Researcher: The target is a PIN domain-containing protein from Candidatus Woesebacteria.

Target sequence: MSLPKYSFDTHALVWYFKNSETLSKEARLILDDAFLGNSVAFVSSIVLFEAFHISLKEKDFVFSEFIGFLSHAEFVVISLNEEILKIGYELPKNINIHDRIIISTAILTGSKLVTKDKILRSTFPLETIW

Starting binder: MLIKWRIDYGVEKIREILEANKHPKAEAERQDIAKRLDETDKKSDEEEAKGATKEVFYKILPQIKELVRRANALAEFVAANN

Modelled complex:
């Protein structure tokens, strides 16, 4: 029996890290399971880039602690690559460049994307949870 | 403390897996997982009562993750032998 596979957008991970009330109950349960290794968690490198950018703007968000947090959970970082870009090229025109990479990573890994974003949640054939 | 809450969630998850997965040929493993889980849960609670920092709980976390792995392997064995 294989473990369920999830990927996450930047806000979901940052809200989980901060224990924000904005994170839904279902997203929190999924992230709790992933943190303990009871599911497979993928994180696109573009999400790490976005979190890095947040850390440069917000003194209360420490990037090294965020990276350590993901490492303790053994989240699998998926680097941007040609295969992801080939998938992303075929996505609808209304999807911005960062979201395109996040969606493509979810498709490549066969994972469900944990996201609050309504545009991402309406993007077929992407499976999403919130 | 967030990490302690996450450890407690893991403890309950493992107990659920153990309760749902019983097989005569795997009972020794199931009982060993339960014993080590109880020991780890007790240590975690004792450290919380002492006001331990999050770093202590991050050192406990690998023990919980190993027990999750063992519980999932047990569940896989039970499913394959029914």
């Amino acid at each position: 029996m294989s473990l369920p596979k999830y990927s996450f957008d930047t806000h979901a991970l940052v809200w989980y890290f901060k224990n924000s009330e904005t994170l839904s109950k279902e997203a929190r349960l999924i992230l709790d399971d992933a943190f303990l290794g009871n599911s497979v968690a993928f994180v696109s490198s573009i999400v790490l880039f976005e979190a890095f950018h947040i850390s440069l703007k917000e003194k209360d968000f420490v990037f090294s602690e965020f990276i350590g947090f993901l490492s303790h959970a053994e989240f699998v970082v998926i680097s941007l690559n040609e295969e992801i870009l080939k998938i992303g090229y075929e996505l609808p025109k209304n999807i911005n460049i960062h979201d395109r990479i996040i969606i493509s990573t979810a498709i490549l890994t066969g994972s469900k994307l944990v996201t609050k974003d309504k545009i991402l949640r309406s993007t077929f054939p992407l499976e999403t949870i919130w | 403390m967030l990490i302690k809450w996450r450890i407690d969630y893991g403890v309950e998850k493992i107990r659920e897996i153990l309760e749902a997965n019983k097989h005569p040929k795997a009972e020794a493993e199931r009982q060993d997982i339960a014993k080590r889980l109880d020991e780890t849960d007790k240590k975690s609670d004792e450290e919380e009562a002492k006001g331990a920092t999050k770093e202590v709980f991050y050192k406990i976390l690998p023990q919980i993750k190993e027990l999750v792995r063992r519980a999932n392997a047990l569940a896989e064995f039970v499913a394959a032998n029914n």

Modeller: Nothing here is measured in a lab: structures and effects alike come from prediction.

Researcher: The first candidate swaps binder residues R6D+G10Q+L61Q. In helix 1, R6 hydrogen-bonds to target Y16 and lies against F35 and F69, while G10 grazes target L36. In helix 3, L61 rests on target F35.

Modeller: Computed binding drops sharply, and the binder cannot be placed reliably. Short or polar replacements probably suit this aromatic patch poorly, though no single swap can be blamed.

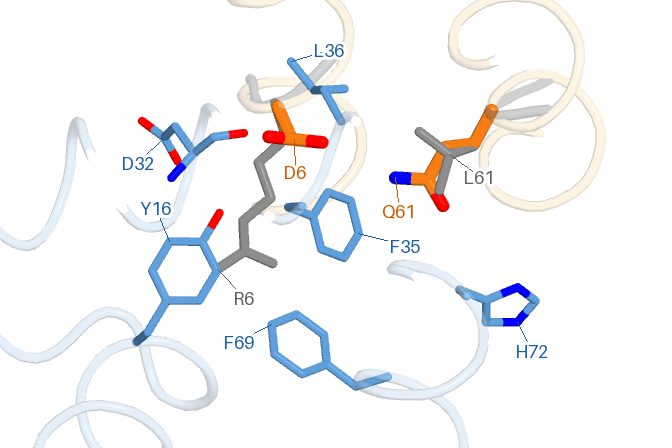
R6D and L61Q laid onto the earlier pose near target Y16, F35 and F69, with old side chains gray, new ones orange and target residues blue. These views use one predicted model apiece and draw its polar contacts as dashes; the discussion ignores those that don't recur across predictions.

Researcher: What about R6V+Y9Q+K65R? Besides R6, this changes Y9, which touches target D32, D33 and L36, and K65, which contacts target L36, bonds to the H72 and A73 backbone and pairs with E74.

Modeller: It is predicted to be neutral, so the start remains the reference. V6 meets target F35 and L36, and Q9 has no lasting contact. R65 keeps the E74 salt bridge but bonds to the target backbone at A34 and F35, and binder K13 pairs with target D33. Gains may offset losses.

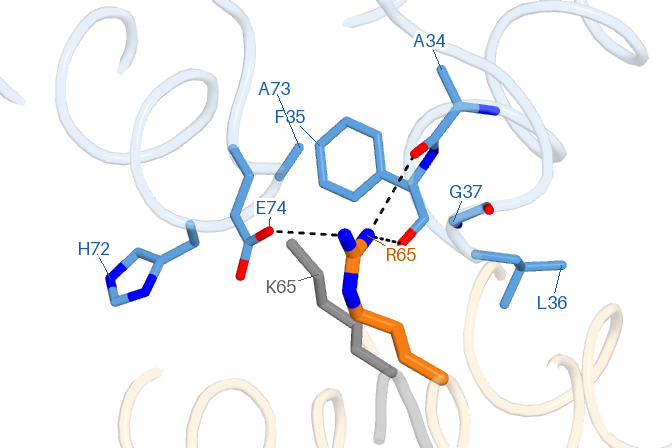
K65R near target A34, F35 and E74.

Researcher: And E16A+N72R? Binder E16 has no stable contact; N72, in helix 3, hydrogen-bonds to target N38.

Modeller: This is predicted to bind much more tightly and becomes the reference. R72 keeps N38 and reaches target L3 and the G37 backbone, plausibly thanks to its length. A16 makes no contact, but removing its charge could contribute, as the K13 bridge to target D33 also appears.

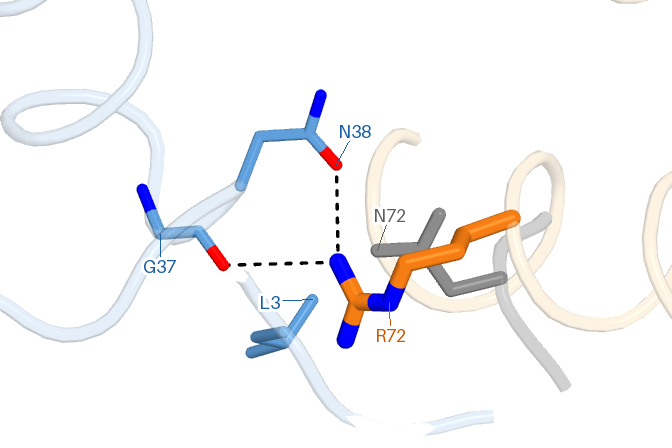
N72R near target L3, G37 and N38.

Researcher: Next is R6N+V68Q. R6 holds target Y16 and F35; V68, in helix 3, sits against target L36 and N38.

Modeller: The pair is predicted to be severely damaging, leaving no trustworthy pose. Both amides probably give up useful nonpolar packing.

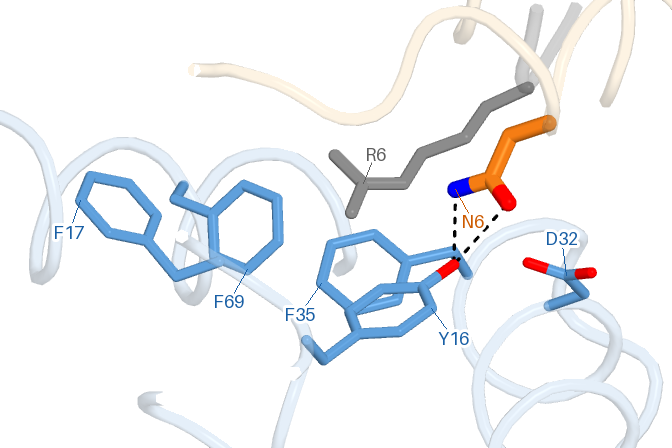
R6N near target Y16 and F35.

Researcher: Y9R alone? The tyrosine lies on target D32 and L36 and hydrogen-bonds to D33.

Modeller: Computed binding goes down. Despite the nearby aspartates, R9 finds no lasting partner, and R72 loses its bond to target G37. The ring's packing seems more useful here than a positive charge.

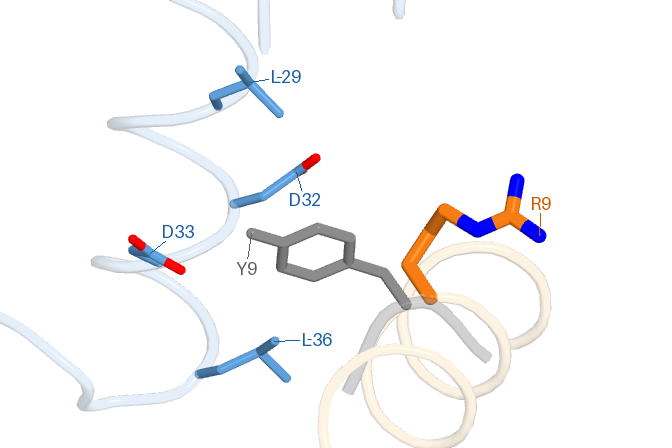
Y9R near target D32, D33 and L36.

Researcher: How about Y58F+V68N? In helix 3, Y58 leans on target H72, and V68 on target L36 and N38.

Modeller: It is predicted to bind far more weakly, with no dependable placement. Another amide at 68 is a suspect, but losing the tyrosine hydroxyl could also matter.

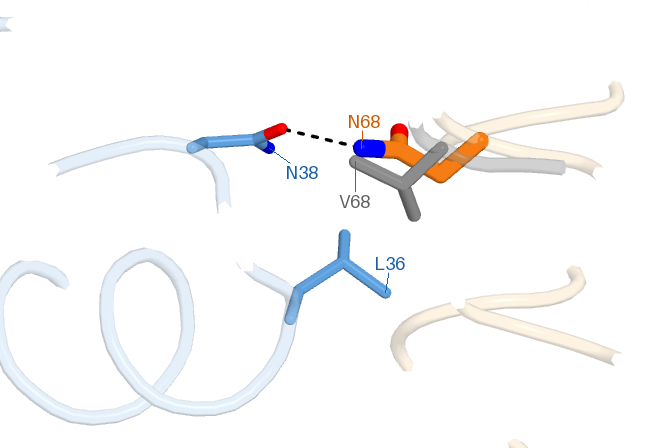
V68N near target L36 and N38.

Researcher: Then W5R+I7L+S44L? W5 only brushes target N19; I7 beside it and S44 in helix 2 have no stable target contact.

Modeller: The set is predicted to be beneficial and becomes the reference. The new residues add no direct contacts, but Y9 gains target L29 and Y58 gains target F35. Leucine favors helices, so the binder may be better shaped, though the credit cannot be divided.

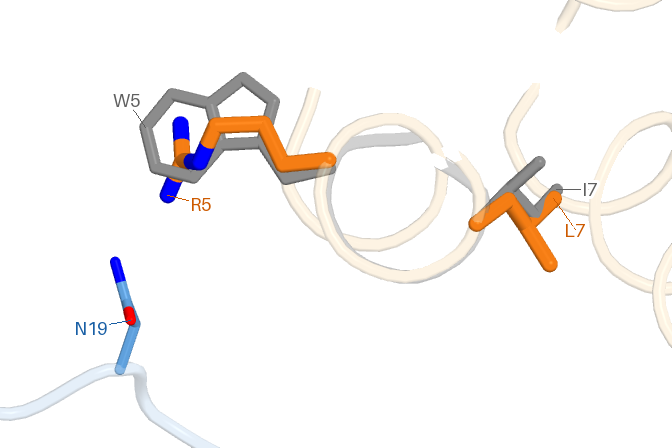
W5R and I7L near target N19.

Researcher: What happens with Y58W+V68A? Y58 now touches target F35 and H72, and V68 touches target N38.

Modeller: That is predicted to be deleterious. W58 additionally reaches target F69, but A68 hardly meets the target, and Y9 loses target L29. The larger ring may not make up for the smaller residue at 68.

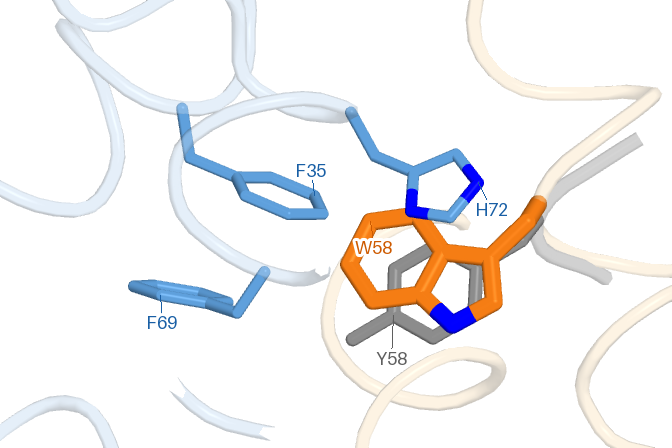
Y58W near target F35, F69 and H72.

Researcher: And V68T by itself, changing that same contact with target N38?

Modeller: Computed binding falls. T68 only skims target L36 and N38, and R6 sits near the like-charged target R28. Threonine is about valine's size, which suggests this position needs nonpolar character.

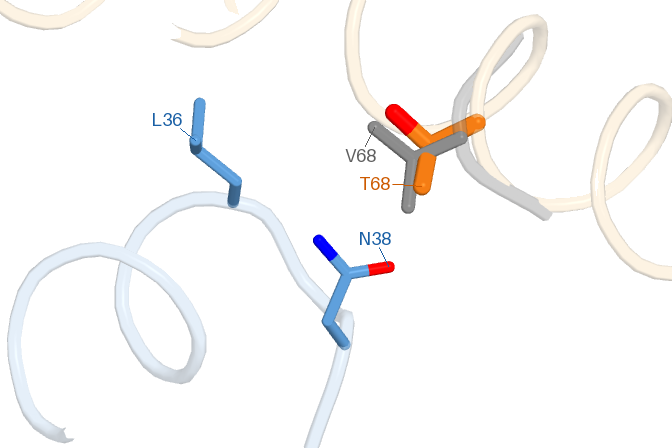
V68T near target L36 and N38.

Researcher: Consider R6L+L61H+R72N. R6 holds target Y16 and F35, L61 touches target F35 and H72, and R72 spans target L3 and N38.

Modeller: Binding is predicted to weaken. L6 fits against the target's aromatic patch but loses the Y16 hydrogen bonds, H61 bonds to the target F35 backbone, and N72 keeps only N38. The lost bonds and shorter reach may outweigh the gains.

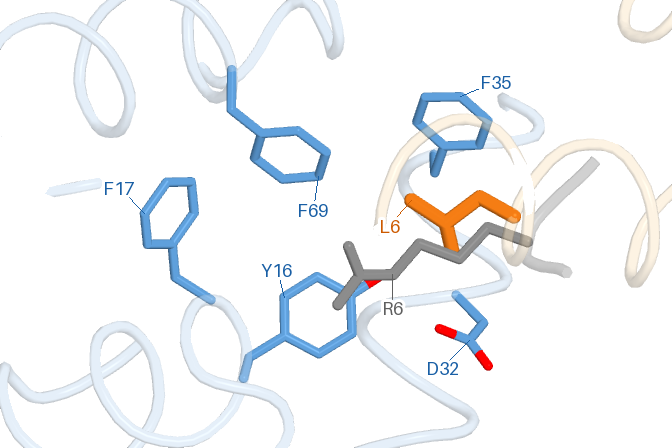
R6L near target Y16, F35 and F69.

Researcher: What of M1N? The binder's first residue makes no lasting target contact.

Modeller: It is predicted to be advantageous, and the reference now carries it. N1 stays off the target too, while K65 gains packing against target A73. The contacts don't really explain the improvement.

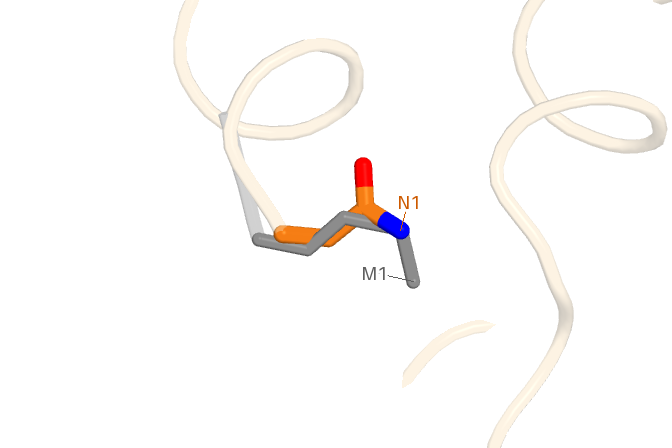
M1N, with no target residue close enough to draw.

Researcher: Now K25D+I64F+R72M. K25 is in a loop without steady target contact, I64 in helix 3 grazes target L36, and R72 holds target L3 and N38.

Modeller: Computed binding declines. D25 stays unengaged and F64 settles against target L36, but M72 only brushes target M1 and N38. Methionine cannot donate arginine's hydrogen bond, a likely cost.

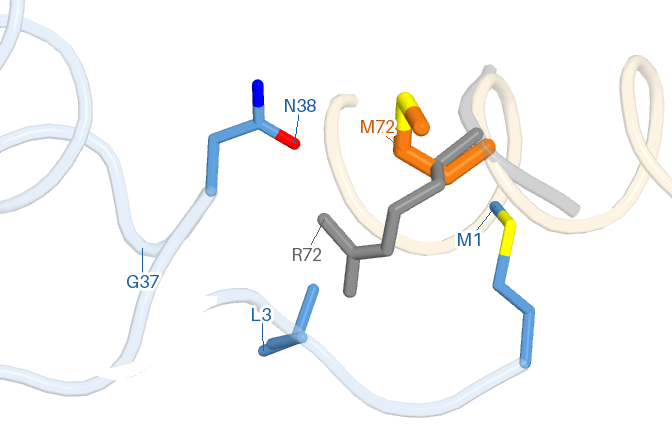
R72M near target M1, L3 and N38.

Researcher: And T53P+I64F? T53 is a loop residue with no stable contact, and I64 lies at the edge of target L36.

Modeller: This is predicted to be strongly deleterious, although F64 again meets target L36 and K65 gains target G37. The contacts offer no explanation; proline might distort the loop, or phenylalanine might crowd the helices.

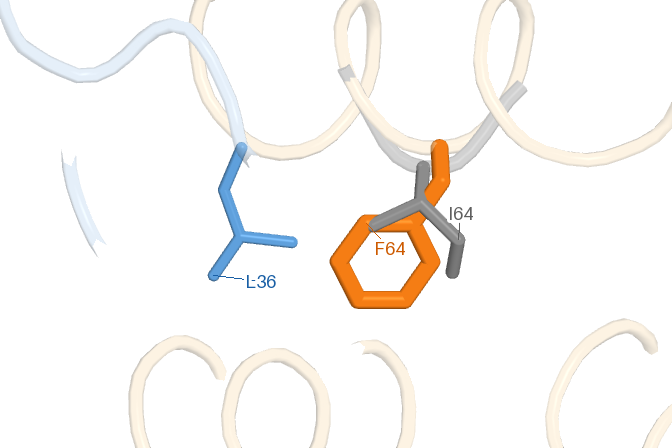
I64F near target L36.

Researcher: Take Y58F+K65P+R72M. Y58 touches target F35 and H72; K65 engages target L36, H72, A73 and E74; R72 holds target L3 and N38.

Modeller: Computed binding plunges, and the pose becomes uncertain. Proline removes the salt bridge and probably disrupts helix 3, though the other swaps may add to the damage.

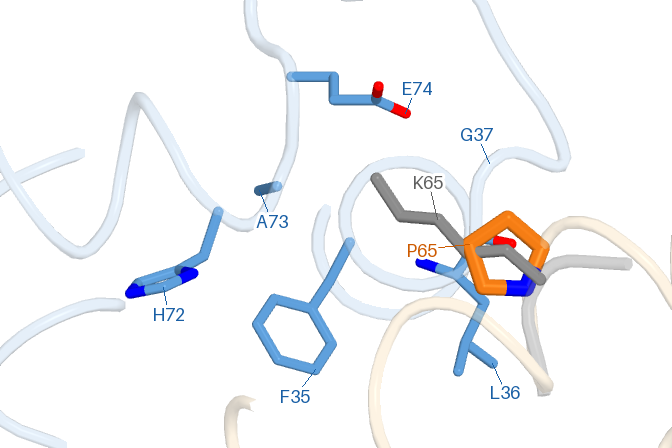
K65P laid onto the earlier pose near target H72, A73 and E74.

Researcher: How does L2E+Y9G+K13R fare? Along helix 1, L2 touches target N19, Y9 covers target L29, D32 and L36, and K13 pairs with target D33.

Modeller: It is predicted to bind more weakly. E2 hydrogen-bonds to target N19 and R13 preserves the salt bridge, but G9 loses the ring's contacts. Glycine, which also loosens helices, is the likeliest cause.

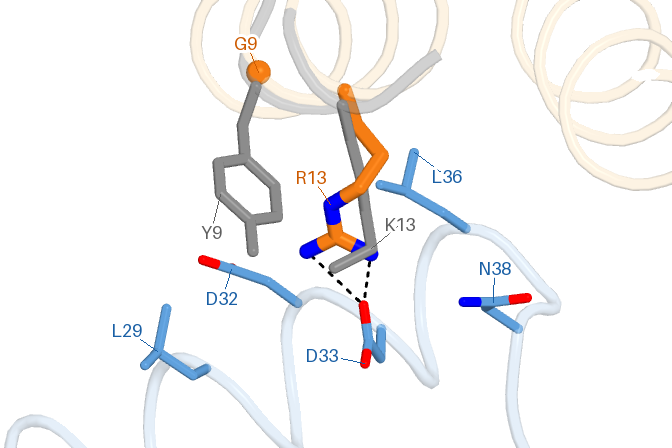
Y9G and K13R near target L29, D32, D33 and L36.

Researcher: And G10A+R36K+R72Q? G10 grazes target L36, R36 in helix 2 has no lasting contact, and R72 holds target L3 and N38.

Modeller: The combination is predicted to be very damaging. A10 presses against target L36, K36 stays unengaged, and Q72 keeps N38 but loses L3. Shorter reach at 72 or crowding at 10 could be responsible.

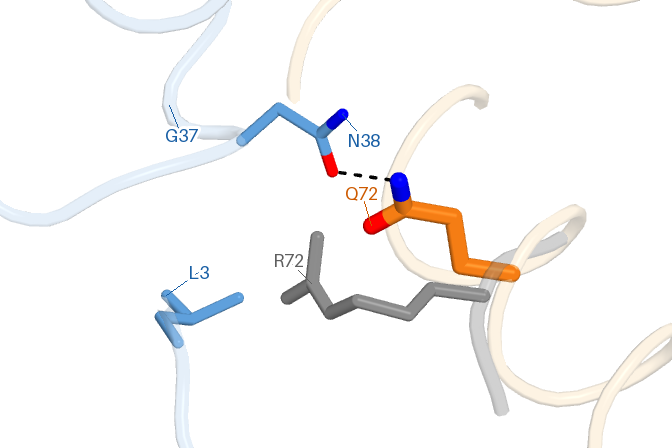
R72Q near target L3, G37 and N38.

Researcher: Which design comes out best?

Modeller: The one carrying M1N+W5R+I7L+E16A+S44L+N72R, predicted to bind far more tightly than the start, with a confidently modelled interface.

Final binder: NLIKRRLDYGVEKIRAILEANKHPKAEAERQDIAKRLDETDKKLDEEEAKGATKEVFYKILPQIKELVRRARALAEFVAANN

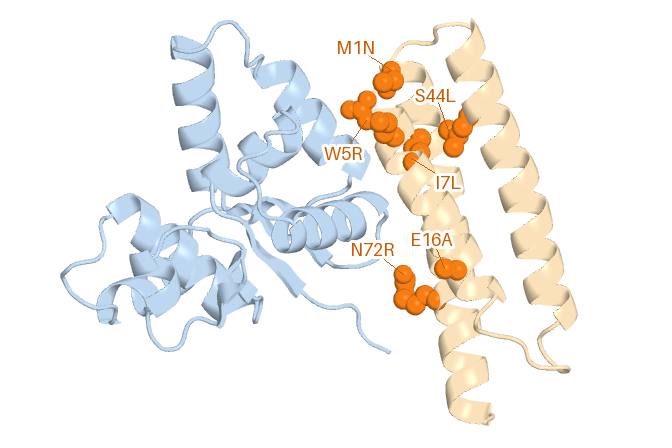
The final complex, with the target pale blue, the binder pale orange and side chains that differ from the start as orange spheres.

Researcher: So what does this target want?

Modeller: The predictions favor helices 1 and 3 covering target F35 and L36, using tyrosines at binder positions 9 and 58 and leucine at 61. Position 68 prefers nonpolar valine, even beside target N38. Arginine at 6 combines packing with hydrogen bonds to target Y16, though valine was tolerated in one combination. Around this patch, long positive side chains are favored: K13 for target D33, K65 for target E74 and the neighboring backbone, and R72 for target L3 and N38.

They disfavor threonine at 68 and arginine at 9, each tested alone. On the weaker evidence of combined swaps, avoid short polar residues at 6, glycine at 9, anything larger than glycine at 10, phenylalanine at 64, proline at 53 or 65, and replacing R72.